# Designing a minibinder against a LytTR family protein

The target was a LytTR family DNA-binding domain-containing protein from Polyangia.

Target sequence: MRLPVTTREGIILVDPQVLTHAVFDGALVTLHLDGRTLLTDQSLQDLEDRLSAAAFERVHRRALVNLEKIERLEPLETGGYNARMPGGDVVPISRQAARRLRRRLGLS

Starting binder sequence: MIDFAGLKRDFERGLAEVIRLARGRTPGELADDRNALYKRNFKALVAAGATEEQIRATLQEYARLFLAALARENIAPPPDAQ

Predicted starting complex, target first:
Amino acid sequence: MRLPVTTREGIILVDPQVLTHAVFDGALVTLHLDGRTLLTDQSLQDLEDRLSAAAFERVHRRALVNLEKIERLEPLETGGYNARMPGGDVVPISRQAARRLRRRLGLS
Amino acid sequence: MIDFAGLKRDFERGLAEVIRLARGRTPGELADDRNALYKRNFKALVAAGATEEQIRATLQEYARLFLAALARENIAPPPDAQ
């Protein structure tokens, strides 16, 4: 099962297992693939819909994260987390998303 | 080699049209118009041979111009989520 992604190189078929996170920058989405990136004009919503059977979570208005690729969750006093991803990126997780995340990962 | 000024003029024409129609749009419709404008310009930059870095930087600038244009017209920005 591969994810079709529209890029400057045409449509690339991406294995969801190598996709760690996707981040919207206000205009475009960047996909992070184990230390590499792809820039796409597809939306986070389109990507989320296509990844519904995989372990992805919309952790922020601008971020979609592969839960199986989180290296470390750092709890915040506000009730959310910072997710440390492969390659050093840190993705904040809202309080609302943190509840869903804890359930999916079998935490408290 | 890449005619960035021409591409920007094309963007600005598209932006002007989105702004002209904006007061008659729901917030969701305005977001759709914005997204279509960005997609069109992504494709134009690809066709012009822009690198990924150039595309990212250019569309980030275009996004700032879009928000500035809405602010000048006293129009609320549409939702950020797509």
């Amino acid at each position: 099962m591969r994810l079709p992604v529209t890029t400057r190189e045409g449509i690339i078929l991406v294995d969801p297992q190598v996709l760690t996170h996707a981040v919207f920058d206000g205009a475009l989405v960047t996909l992070h693939l184990d230390g590499r990136t792809l820039l796409t004009d597809q939306s986070l919503q389109d990507l989320e819909d296509r990844l519904s059977a995989a372990a992805f979570e919309r952790v922020h208005r601008r971020a979609l994260v592969n839960l199986e690729k989180i290296e470390r969750l750092e709890p915040l006093e506000t009730g959310g987390y910072n997710a440390r991803m492969p390659g050093g990126d840190v993705v904040p997780i809202s309080r609302q998303a943190a509840r869903r995340l804890r359930r999916r990962l079998g935490l408290s | 080699m890449i005619d960035f000024a021409g591409l920007k003029r094309d963007f600005e024409r598209g932006l002007a049209e989105v702004i002209r129609l904006a007061r008659g749009r729901t917030p969701g419709e305005l977001a759709d118009d914005r997204n279509a404008l960005y997609k069109r310009n992504f494709k134009a930059l690809v066709a012009a041979g822009a690198t990924e870095e150039q595309i990212r930087a250019t569309l980030q600038e275009y996004a700032r111009l879009f928000l500035a244009a809405l602010a000048r017209e006293n129009i609320a920005p549409p939702p950020d989520a797509q």

Every structure and binding outcome described here was computed by a predictive model, and none was measured.

## The helices around the target's Leu28

In step 1, Tyr38Asn + Val46Tyr + Leu59Glu + Ala63Tyr greatly weakened predicted affinity. In the starting binder, the first parent, Tyr38 and Val46 of helix 2 lay against the target's Ala27 and Arg8. On helix 3, Leu59 met the target's Leu28, while Ala63 grazed its Gly26 and Ala27. The variant could not be placed reliably. A charge beside a leucine and crowding by the new tyrosines were both plausible causes.

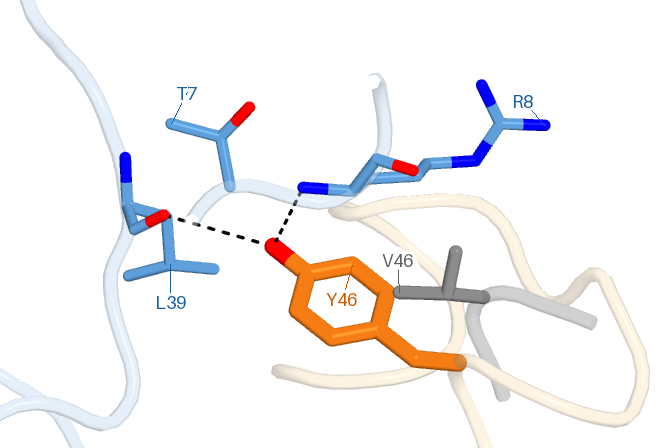
Val46Tyr near the target's Thr7, Arg8 and Leu39, with the old side chain gray, the new one orange and target residues blue. Here and below, any dashes link polar atoms that lie close in one sampled model; the text counts only contacts that most of the models share.

In step 2, the Leu59Met form of the binder was predicted to grip the target more tightly, and it became the parent. Both side chains rested on the target's Leu28. Methionine is also hydrophobic, but longer and unbranched, so it may have fitted that surface more comfortably.

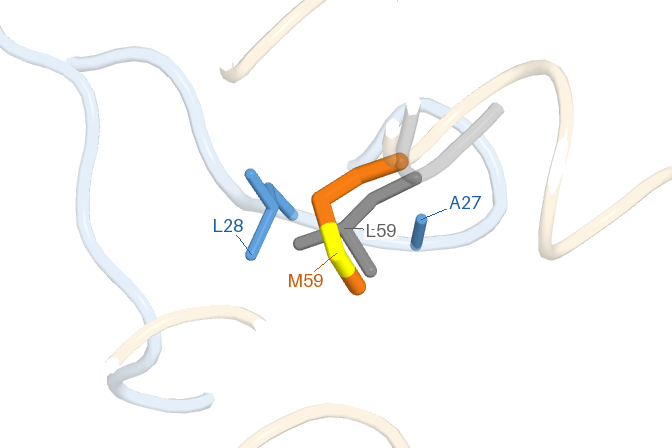
Leu59Met beside the target's Ala27 and Leu28.

With Ala50Arg + Glu52Leu + Arg56Ser + Met59Leu in step 3, modelled binding fell far below the parent's. The parent's Ala50, in the loop between helices 2 and 3, had hydrogen-bonded through its backbone to the target's Arg8. Its Glu52 and Arg56 had both touched the target's Leu39, donating or accepting hydrogen bonds with that residue's backbone and with Thr30, respectively. No dependable pose emerged, but leucine cannot make glutamate's side-chain bond, serine lacks arginine's reach, and Met59Leu undid the previous gain.

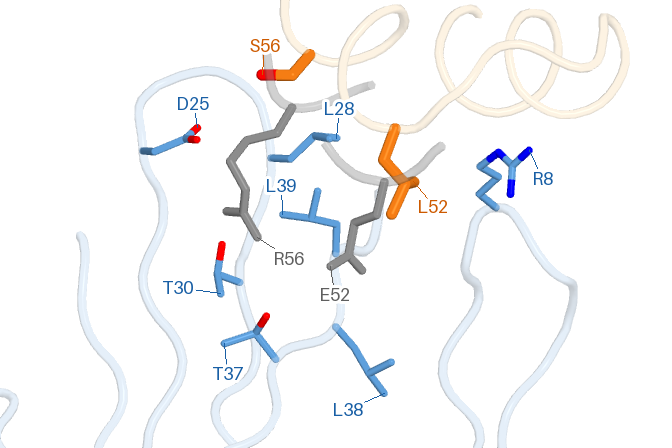
Glu52Leu + Arg56Ser near the target's Thr30, Thr37 and Leu39.

## The target's Ala27 and the interface margins

Step 4, Tyr38His, weakened predicted affinity. Histidine still sat against the target's Ala27, so the contacts alone did not explain the loss. Its smaller, more polar ring perhaps covered that methyl group less well.

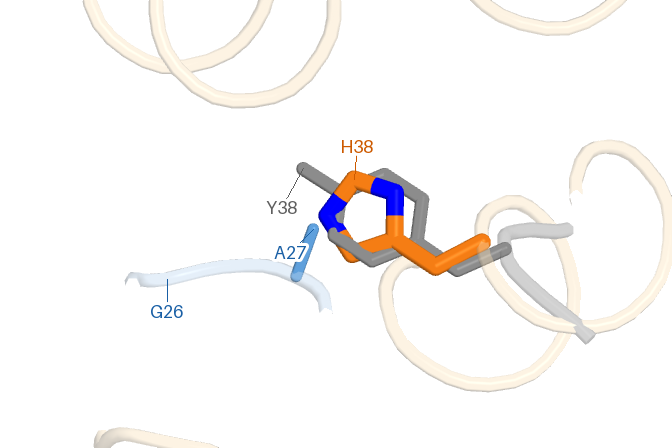
Tyr38His beside the target's Gly26 and Ala27.

The Ala57Arg binder of step 5 was expected to hold on about as tightly as the parent. Neither residue at this helix 3 position consistently reached the target, which probably left the new charge without a partner. The parent kept alanine.

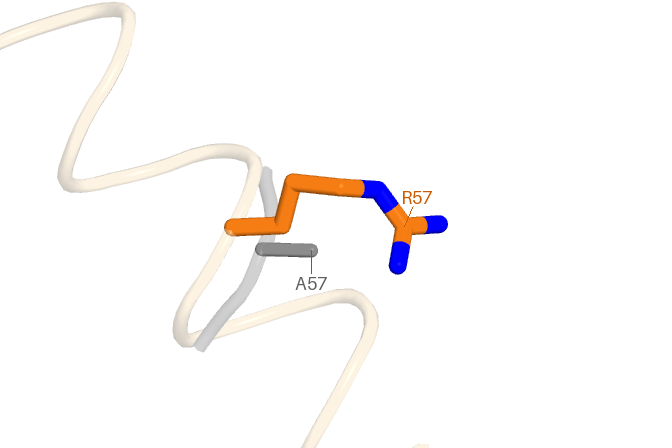
Ala57Arg, with no target residue close enough to be drawn.

With Asn35Asp in step 6, computed binding stayed roughly level, and the parent was retained. This helix 2 position made no lasting target contact as either an amide or an acid.

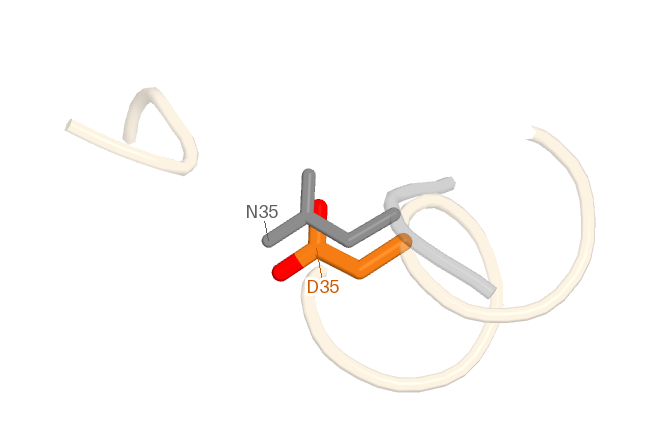
Asn35Asp, with no target residue near enough to show.

## Charged contacts and the patch around the target's Leu39

In step 7, Lys39Arg + Gln54Glu + Gln60Arg + Gln82Asp lowered predicted affinity. The binder's Arg39 kept lysine's contacts with the target's Asp41 (packing, a backbone hydrogen bond and a salt bridge) and added a bridge to its Asp46. Arg60 paired with the target's Asp25, which glutamine had only brushed, and binder position 54 stayed out of contact. At the binder's tail, Asp82 traded packing on the target's Phe24 and Ser43 for a bridge to its Arg61. The binder's Glu52 also lost its hydrogen bond. Exposed salt bridges compete with water, and these may have been too weak to offset the losses.

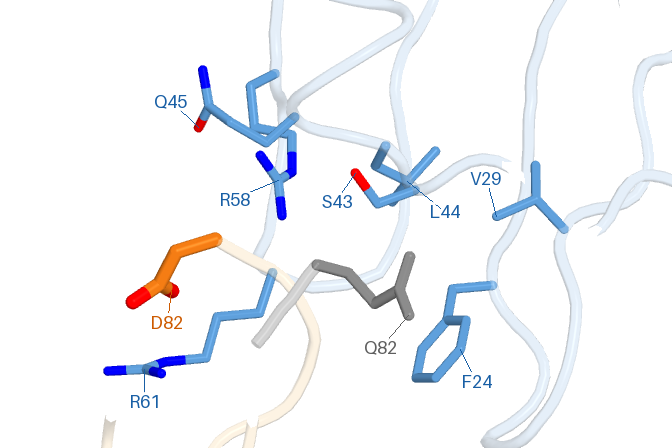
Gln82Asp near the target's Phe24, Ser43 and Arg61.

The Phe42Met + Lys43Glu + Ala50Val + Asp80Ile binder of step 8 was predicted to grip far less tightly, and its position on the target was uncertain. The parent's Phe42 had spanned the target's Thr7, Leu28 and Asp41, with Lys43 just reaching that aspartate. Its Asp80 had rested on the target's Phe24 and paired with Arg61 and Arg62. Losing the ring, placing an acid near an acid, or removing the tail's charge could each have contributed, as could valine disturbing the binder's loop.

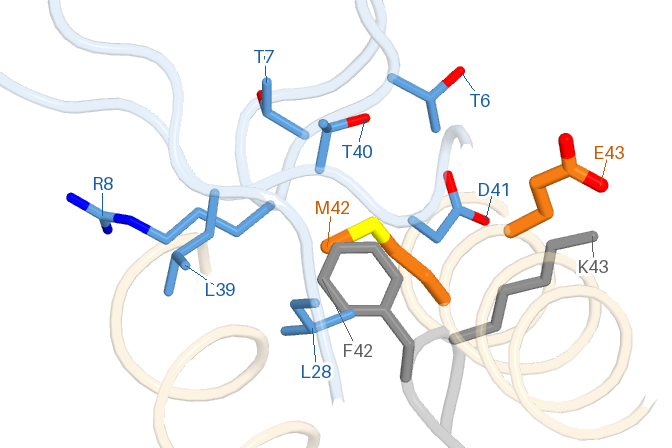
Phe42Met + Lys43Glu near the target's Thr7, Leu28 and Asp41.

With Phe42Lys + Val46Gln + Ala50Tyr + Glu52Ile in step 9, modelled binding again dropped steeply, leaving no trustworthy pose. Polar side chains replaced the nonpolar ones that had covered the target's Leu28 and Arg8, which plausibly spoiled the packing. The binder's hydrogen-bonding positions 50 and 52 changed too, so no single cause could be assigned.

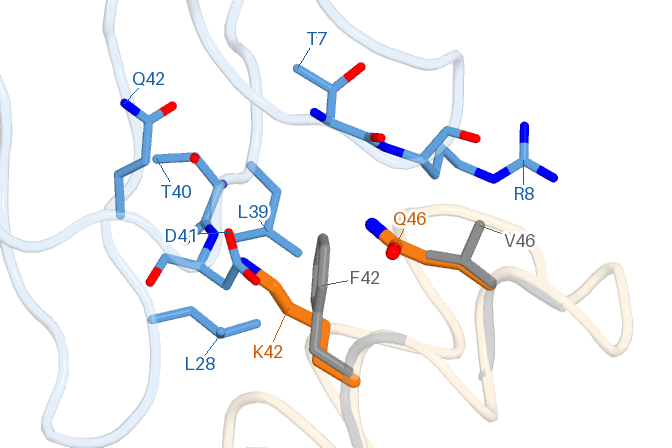
Phe42Lys + Val46Gln laid onto the parent's pose, near the target's Thr7, Arg8, Leu28 and Asp41.

Step 10, Glu52Leu alone, weakened predicted affinity. Leucine still leaned on the target's Leu39 but gave up the hydrogen bond to its backbone. This suggested that the site suited a polar tip better than a purely hydrophobic side chain.

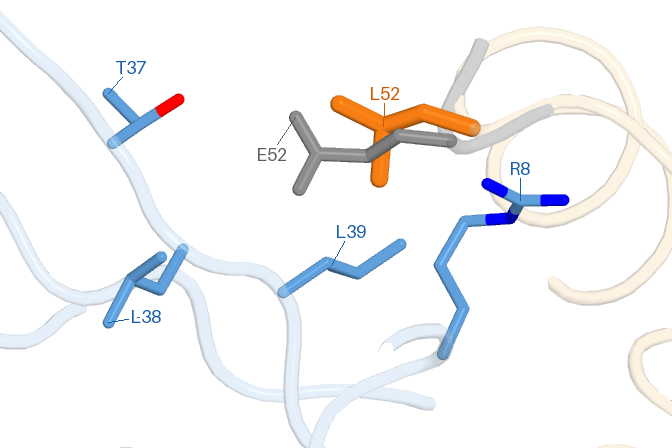
Glu52Leu near the target's Arg8, Thr37 and Leu39.

## Helix 2 beside the target's Asp41 and Phe24

In step 11, the Ala5Arg + Asp32Glu + Lys39Arg + Ala76Glu form was expected to grip about as tightly as the parent, and it was not carried forward. The binder's Arg39 reproduced lysine's contacts with the target's Asp41, while the other substituted positions stayed clear of the target. The binder's Asp80 gained packing on the target's Arg62. Lys39Arg therefore seemed an unlikely main cause of the loss in step 7.

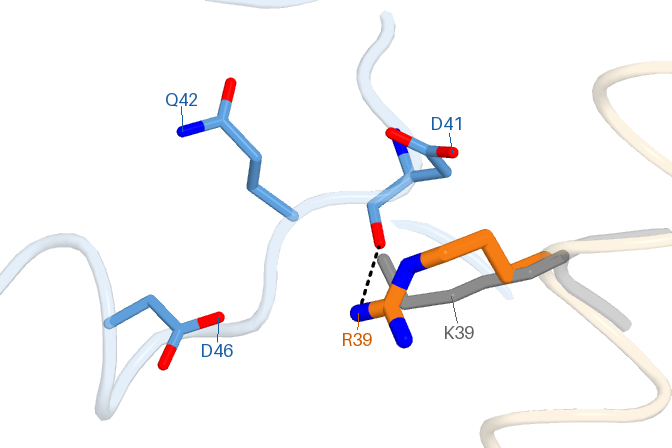
Lys39Arg near the target's Asp41, Gln42 and Asp46.

With Ala31Arg + Asn35Asp + Asn41Ala + Ala63Asn in step 12, predicted binding rose, and this variant became the parent. Binder positions 31 and 41 made no steady contact before or after. Asp35 now skimmed the target's Ser43, and Asn63 grazed its Gly26 and Ala27 as alanine had.

The larger changes lay elsewhere. The binder's Arg34 settled on the target's Phe24, and Lys43 formed a salt bridge to the target's Asp41. The binder's Asp80 exchanged its bridge to the target's Arg62 for a backbone hydrogen bond. A small shift in the binder's seating might explain this, though no one substitution could be credited. The binder's Glu52 also lost its hydrogen bond, so that bond was evidently dispensable here and perhaps only part of the explanation for step 10.

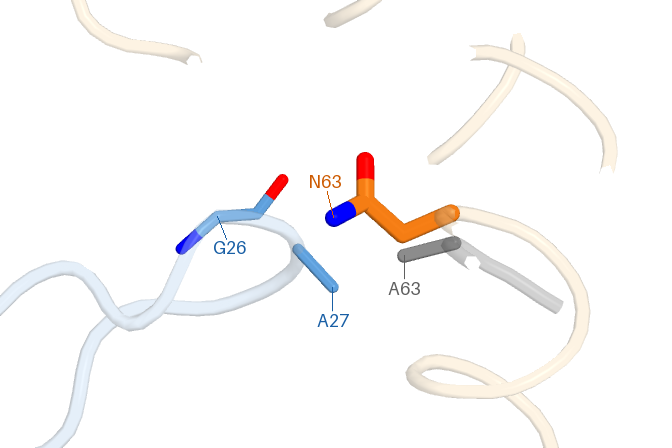
Ala63Asn beside the target's Gly26 and Ala27.

Step 13, Lys39Ala, left predicted affinity essentially unchanged, so the parent kept lysine. Alanine still touched the target's Asp41 but lost the hydrogen bond to its backbone, while the binder's Phe42 gained contact with the target's Leu39. That packing, or the salt bridge from the binder's Lys43, may have made lysine unnecessary.

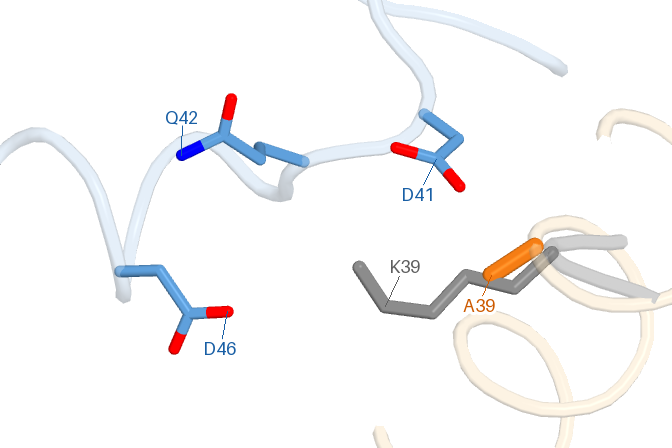
Lys39Ala near the target's Asp41, Gln42 and Asp46.

The Arg34Ala + Lys39Leu + Arg56Glu + Met59Trp binder of step 14 was predicted to hold the target much more loosely, and it found no convincing pose. It lacked the arginines that had met the target's Phe24 and Thr30, and it carried a bulky ring where methionine had fitted against the target's Leu28. Since binder position 39 had tolerated alanine, the other substitutions were likelier causes, although leucine there was never tested alone.

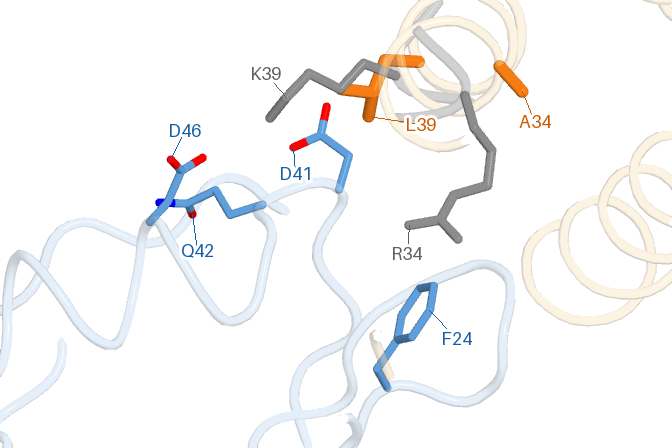
Lys39Leu + Arg34Ala laid onto the parent's pose, near the target's Phe24, Asp41 and Asp46.

With Asp35Asn in step 15, computed binding was about level with the parent's, and aspartate stayed. Both side chains only skimmed the target's Ser43. Together with step 6, this suggested that the gain in step 12 came from the other substitutions.

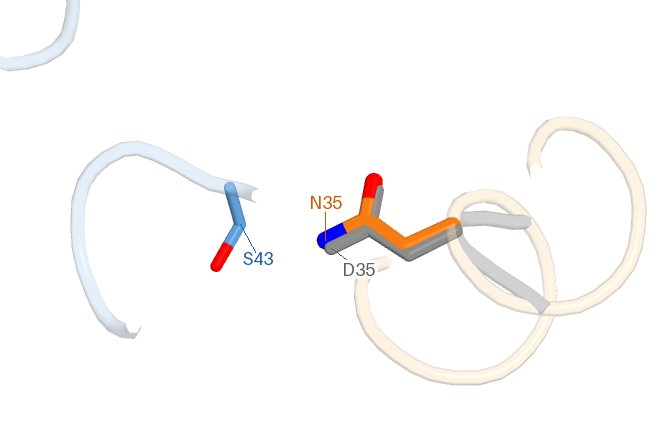
Asp35Asn beside the target's Ser43.

In step 16, Tyr38Lys + Phe42Leu + Glu52Asp + Gln60Met sharply weakened predicted affinity, and no reliable complex could be modelled. The binder lost the rings that had covered the target's Ala27 and Leu28. It also had a shorter acid facing the target's Leu39 and a methionine where glutamine had brushed the target's Asp25. Removing both rings was a plausible cause, but it was not isolated.

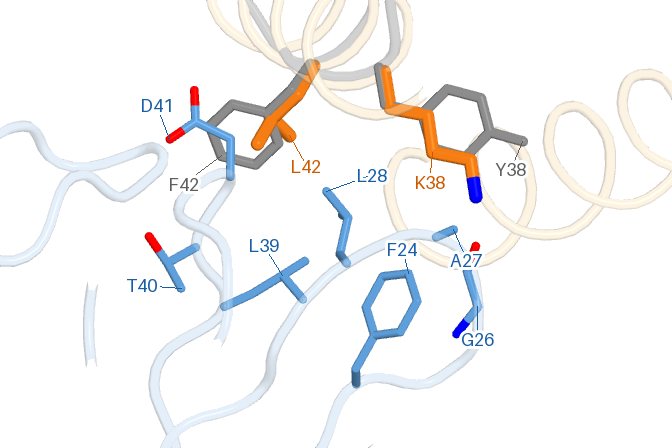
Phe42Leu + Tyr38Lys laid onto the parent's pose, near the target's Ala27, Leu28 and Asp41.

## The whole interface

The best design came from step 12 and carried Ala31Arg + Asn35Asp + Asn41Ala + Leu59Met + Ala63Asn. It was predicted to bind far better than the starting binder, with a confidently modelled interface.

Final binder sequence: MIDFAGLKRDFERGLAEVIRLARGRTPGELRDDRDALYKRAFKALVAAGATEEQIRATMQEYNRLFLAALARENIAPPPDAQ

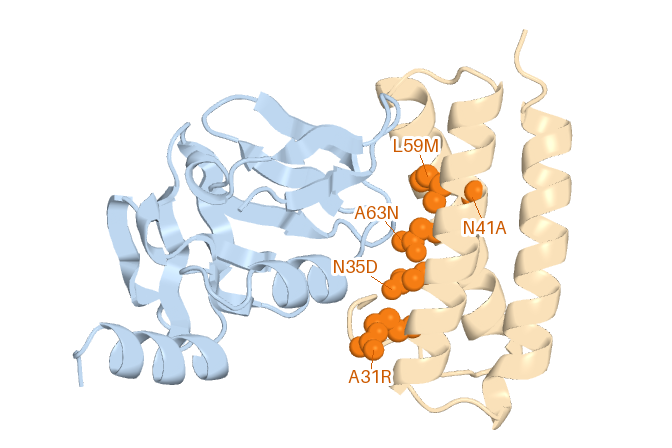
The final complex, with the target pale blue, the binder pale orange and side chains that differ from the start as orange spheres.

The predictions favored a binder that covered the target's Ala27, Leu28 and Leu39 with well-fitted side chains. Single substitutions supported tyrosine over histidine at binder position 38, methionine over leucine at 59, and glutamate over leucine at 52. The binder's Phe42, Val46, Ala50 and Ile55 completed the patch toward the target's Thr7 and Arg8, while Arg56 bonded to the target's Thr30. At the edge, the binder's Lys43 met the target's Asp41, and Arg34 and the tail around Asp80 met the target's Phe24, Arg61 and Arg62. These positions appeared worth preserving, though none was tested alone.

Binder positions 35, 39 and 57 tolerated the single substitutions tried, and extra salt bridges did not guarantee tighter predicted binding. Above all, the predictions favored avoiding simultaneous changes to several central contacts, particularly those that removed aromatic rings or put charge or bulk against the target's Leu28.